# Designing a minibinder for a Staphylococcaceae stress protein

This site on a Staphylococcaceae stress protein mixes exposed hydrophobic side chains with acidic and polar ones. How can a 73-residue binder cover the greasy surface while satisfying the polar groups beside it?

Target sequence: MKIKLLSATILSTTLLLTACGGNEGKNDAQTEQKQKEVTIDTLIKSFDDKGLSVKDVKKMSHEDFGPAPMKSKEAKQFVVEKDMNARLFYYDNENDLKEMKKYYDQLGKESAMLFSHTYAKGKFLIQANGSIDEKVFKKYTDVMDKEIK

Starting binder: SIYDLLKFDNDSEAVNFIRQLDKFVDYQIEKGKSTKKLQEDLIEIIDYFKENDGDPEKIAQLKEIYEKAAKAQ

All structures and binding changes here are computed, not measured. Each candidate makes substitutions in the working design, the best binder so far, and is compared with it.

## E30R

Problem: Binder E30, in helix 1, forms a salt bridge with target K82. Does binding survive E30R intact?

Solution: No, it is predicted to weaken. R30 pairs with target D83 and hydrogen-bonds to the K82 backbone, but the positive charge of K82 probably repels it.

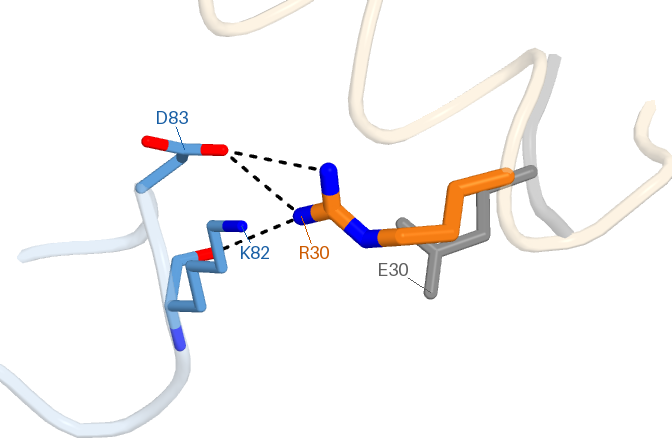
E30R near target K82 and D83, with the old side chain gray, the new one orange and target residues blue. The close-ups each come from a single predicted structure, whose polar contacts are dashed; the discussion ignores those that don't recur across predictions.

## Q28M and L42M

Problem: Binder Q28 (helix 1) grazes target S131, and L42 (helix 2) rests on target M113. What is the call on Q28M with L42M: keep, cut or indifferent?

Solution: Cut; predicted binding worsens sharply. No reliable pose emerges, and either substitution could be responsible.

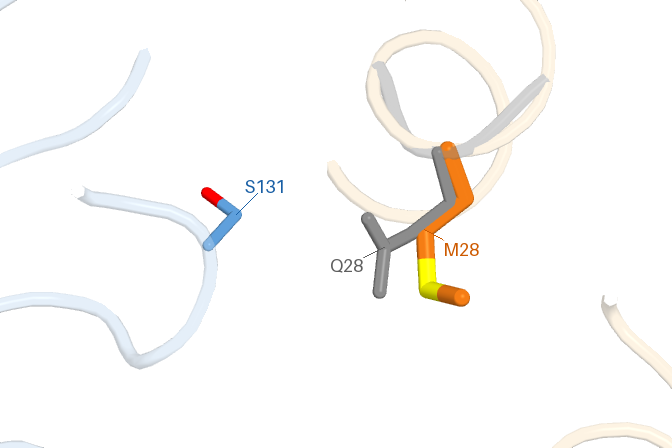
Q28M beside target S131, overlaid on the earlier pose.

## L6F

Problem: Binder loop residue L6 lightly touches target P67, L107 and L114. Would L6F disrupt binding?

Solution: Yes, severely, by prediction. The placement becomes uncertain, perhaps because the ring is too bulky for this space.

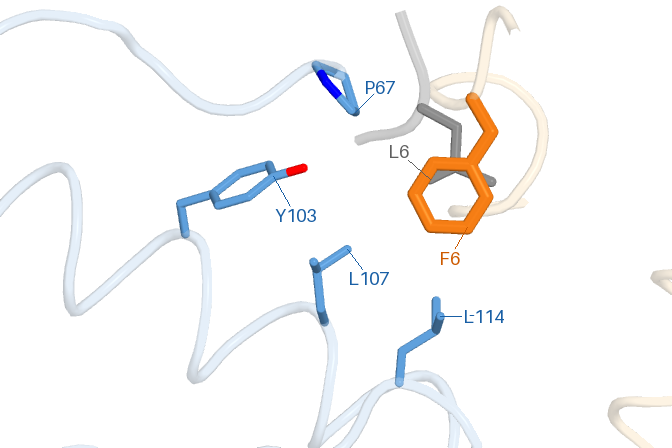
L6F among target P67, Y103, L107 and L114.

## L5N and Q20N

Problem: Binder L5 lies against target Y103, Q106 and L107, with a backbone hydrogen bond to Y103. Q20, in helix 1, brushes target N85. Does the L5N and Q20N candidate bind more tightly?

Solution: No; modelled binding is far weaker, without a dependable pose. Losing leucine's hydrophobic cover is a plausible cause, though Q20N may contribute.

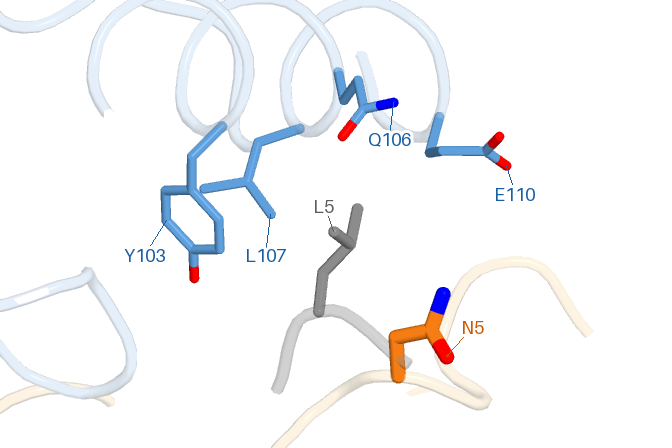
L5N near target Y103, Q106 and L107, overlaid on the earlier pose.

## Y27R

Problem: Binder Y27, in helix 1, hydrogen-bonds to target E81 and also contacts K82, M84 and S131. Does Y27R push affinity up or down?

Solution: Up, the model predicts, so Y27R enters the working design. R27 keeps contact with target M84 and hydrogen-bonds to S131, while binder K23 gains a salt bridge with target D83. A flexible, positive donor seems to suit this acidic edge.

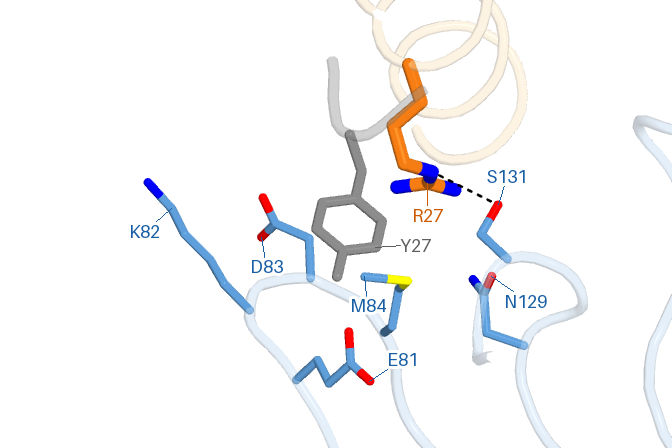
Y27R among target E81, D83, M84 and S131.

## S12A and E44G

Problem: Binder S12 (helix 1) touches target E63; E44 (helix 2) has no lasting partner. Does binding survive S12A with E44G intact?

Solution: No, computed binding weakens. A12 still touches target E63, but binder S1 loses its hydrogen bond to target E110. Glycine may loosen helix 2, although the two effects cannot be separated.

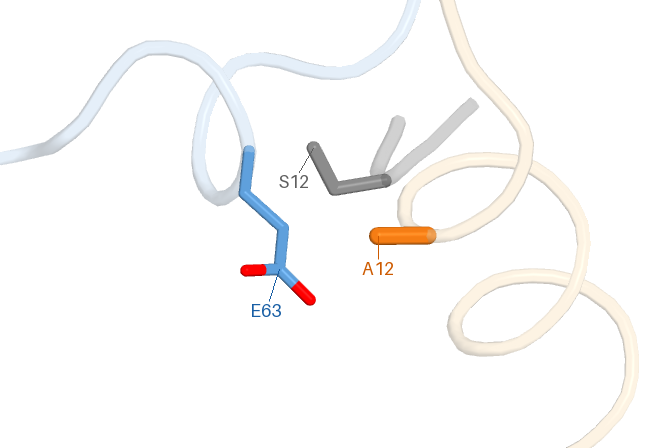
S12A beside target E63.

## E13Q and F24Y

Problem: In helix 1, binder E13 meets target G66, and F24 covers target A112 and M113. Keep, cut or indifferent on E13Q with F24Y?

Solution: Keep; predicted binding improves, and both carry forward. Y24 retains those contacts, and Q13 adds a hydrogen bond to the target H62 backbone. Shedding a negative charge near target E63 may also help, but neither substitution is tested alone.

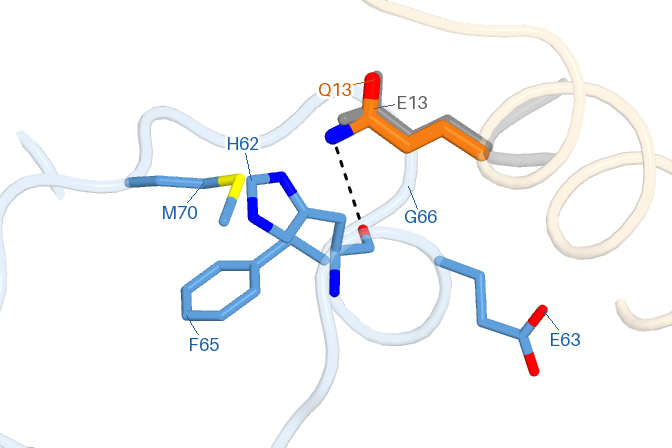
E13Q near target H62, E63 and G66.

## Y24L

Problem: Binder Y24 sits on target A112 and M113. Would Y24L disrupt binding?

Solution: Yes, a large loss is predicted. L24 reaches only M113, and the links from binder K23 to target D83 and binder R27 to target S131 break. A broad ring probably helps seat helix 1.

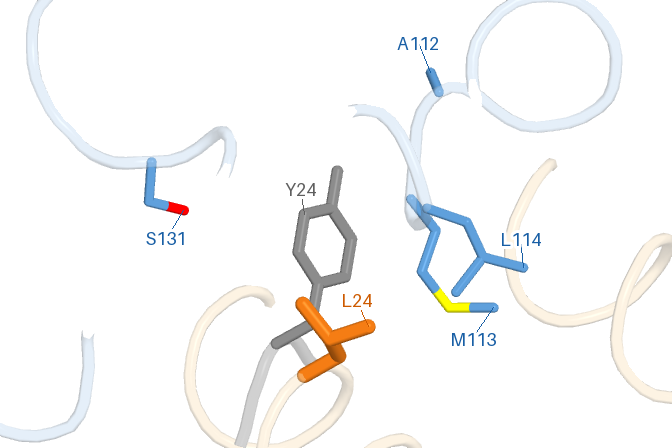
Y24L beside target A112 and M113.

## Q13I

Problem: Binder Q13 touches target G66 and hydrogen-bonds to the H62 backbone. Does Q13I bind more tightly than the working design?

Solution: No; binding is expected to be weaker. I13 contacts target G66 and P67, but its side chain cannot hydrogen-bond, which likely matters here. Contacts also shift along the binder's opening loop.

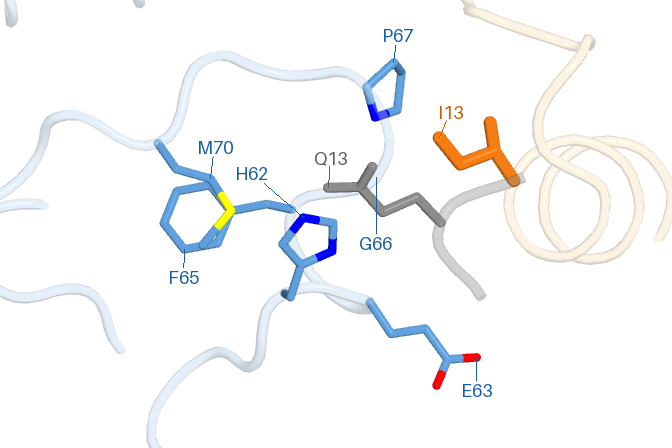
Q13I near target H62, G66 and P67.

## N16D and L42H

Problem: Binder N16, in helix 1, hydrogen-bonds to the target E63 backbone, and L42 leans on target M113. Which way do N16D and L42H push affinity?

Solution: Far down in the prediction, with no trustworthy pose. Aspartate brings negative charge to an acidic patch, and histidine brings polarity to a greasy one; either could be the cause.

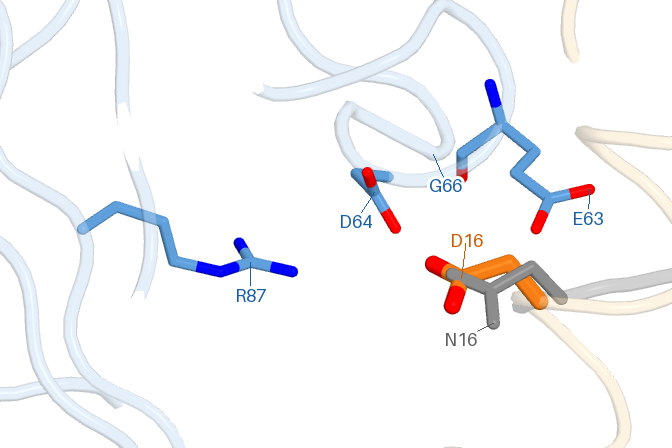
N16D near target E63 and D64, overlaid on the earlier pose.

## I2E and L6I

Problem: In the binder's opening loop, I2 contacts target S111 and L114, and L6 contacts target P67. Does binding survive I2E with L6I intact?

Solution: No, modelled binding drops steeply and the pose is uncertain. Glutamate may be repelled by target E110, or isoleucine's branching may fit poorly.

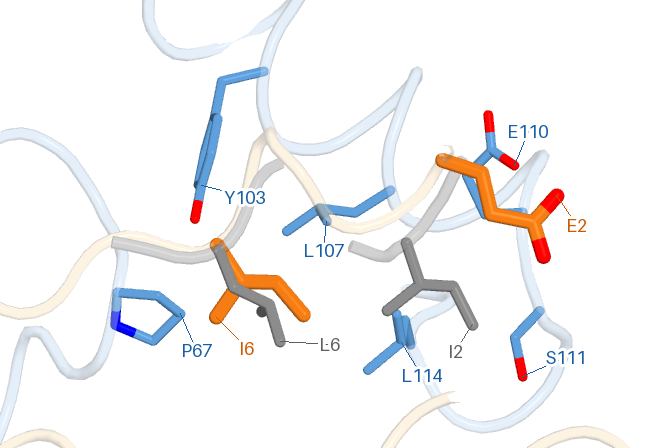
I2E and L6I near target P67, E110, S111 and L114.

## K31L

Problem: Binder K31, in helix 1, now has no steady target partner. Is K31L a keep, a cut or indifferent?

Solution: Indifferent; predicted binding is about flat, so K31 stays. L31 finds no partner either, which may explain why. The salt bridge with target D83 passes from binder K23 to R27.

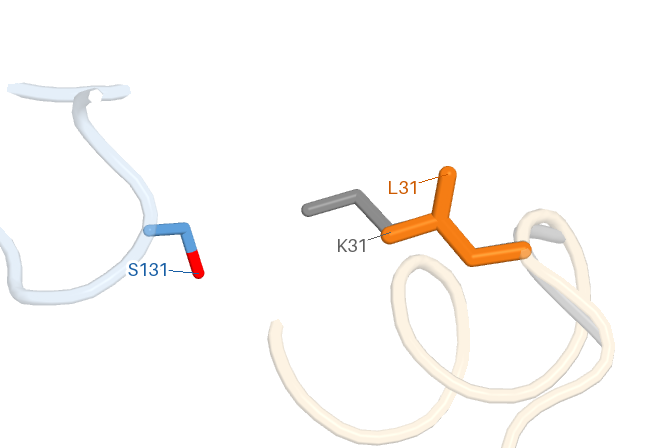
K31L near target S131.

## L21P and K37R

Problem: Binder L21 (helix 1) presses on target M113, and K37 (helix 2) skims target E110. Would L21P with K37R disrupt binding?

Solution: Yes, predicted binding falls heavily. The pose changes, and neither new residue holds a target contact. Proline probably distorts helix 1, though a role for K37R cannot be excluded.

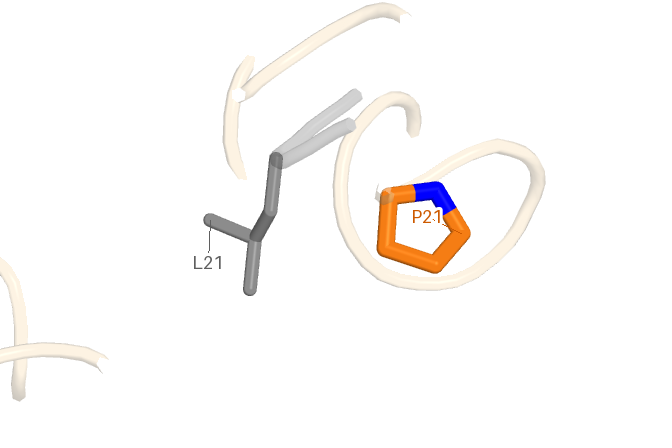
L21P with the old binder overlaid on the new pose and no target residue close enough to draw.

## N10K and Q20F

Problem: Binder loop residue N10 grazes target H62, and Q20 grazes target D83. Does the N10K and Q20F candidate bind more tightly?

Solution: No; computed binding is much weaker, with no credible pose. Such faint original contacts do not explain the loss.

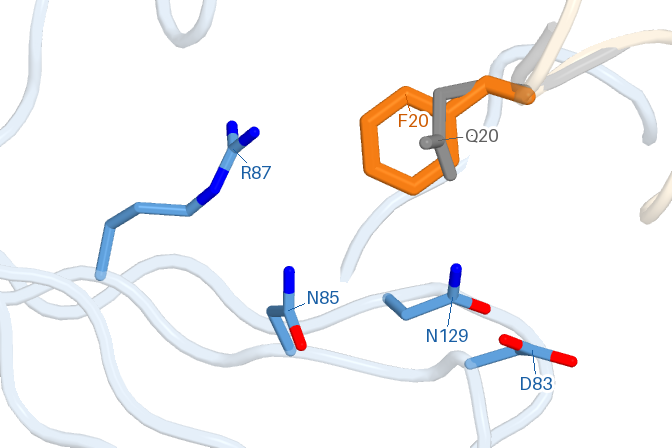
Q20F near target D83, N85 and R87, overlaid on the earlier pose.

## D9E and L38S

Problem: Binder loop residue D9 has no lasting target contact, and L38, in helix 2, just reaches target M113. Do D9E and L38S move affinity up or down?

Solution: Up, by prediction, and both join the working design. E9 brushes target M70, and S38 settles against M113. The smaller side chain might let helix 2 approach, but the credit cannot be divided.

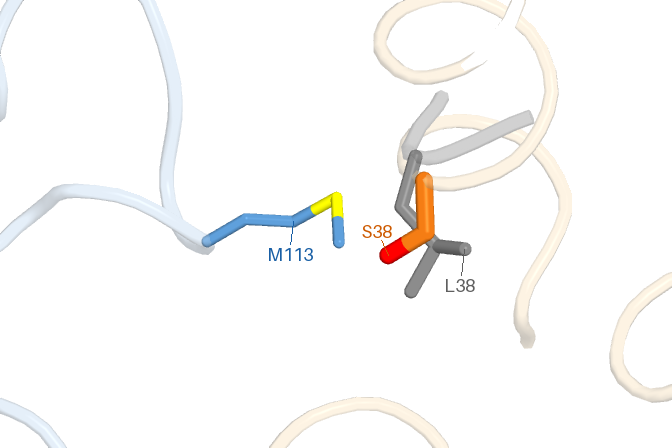
L38S beside target M113.

## R27W and S38P

Problem: Binder R27 now forms a salt bridge with target D83, touches M84 and hydrogen-bonds to S131. Binder S38 meets target M113. Does binding survive R27W with S38P intact?

Solution: No, it is expected to weaken. W27 contacts target D83, M84, N129 and S131 and hydrogen-bonds to D83, but the salt bridge and S131 hydrogen bond are gone. P38 hardly reaches M113. Lost charge pairing or a strained helix could be responsible.

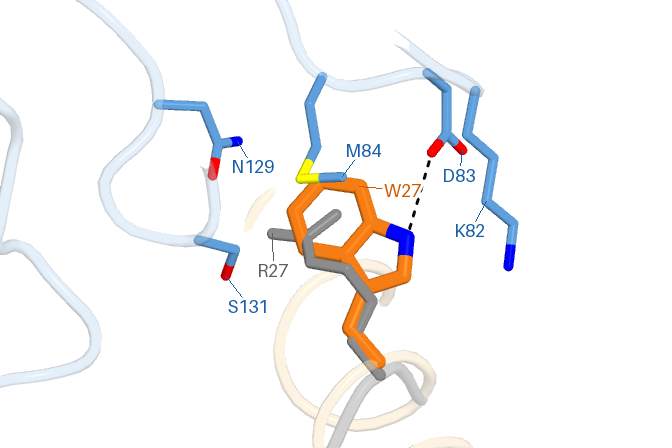
R27W among target D83, M84, N129 and S131.

## What this target wants

The best design carries D9E, E13Q, F24Y, Y27R and L38S. It is predicted to bind far better than the starting binder, with a confidently modelled interface.

Final binder: SIYDLLKFENDSQAVNFIRQLDKYVDRQIEKGKSTKKSQEDLIEIIDYFKENDGDPEKIAQLKEIYEKAAKAQ

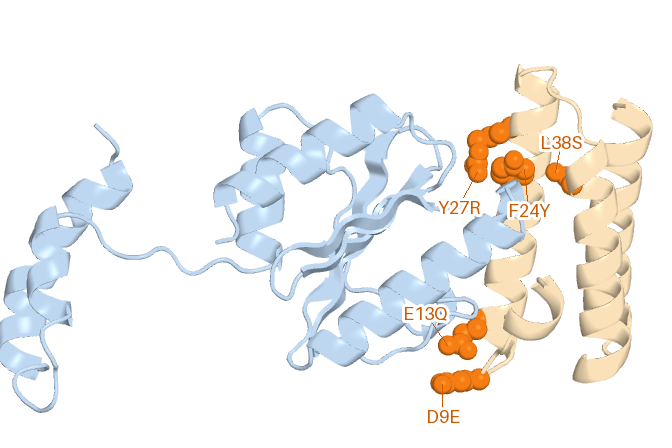
The final complex, with the target pale blue, the binder pale orange and substituted side chains as orange spheres.

The predictions favor a hydrophobic center. Binder I2, L5, L6, F8 and F17 cover target P67, Y103, L107 and L114. Binder L21, L42 and an aromatic ring at 24 gather on target M113, where a small serine at 38 also fits.

Around that center, they favor neutral amides at binder 13 and 16 for the backbone of target H62 and E63, and arginine at 27 for target D83 and S131. Binder D41 and the S1 backbone add hydrogen bonds to target S111 and E110, respectively.

They disfavor phenylalanine at binder 6, isoleucine at 13, leucine at 24 and arginine at 30. Less certainly, since the evidence comes from paired substitutions, they argue against polar replacements at 2, 5 and 42, negative charge at 16, and proline or glycine within the helices.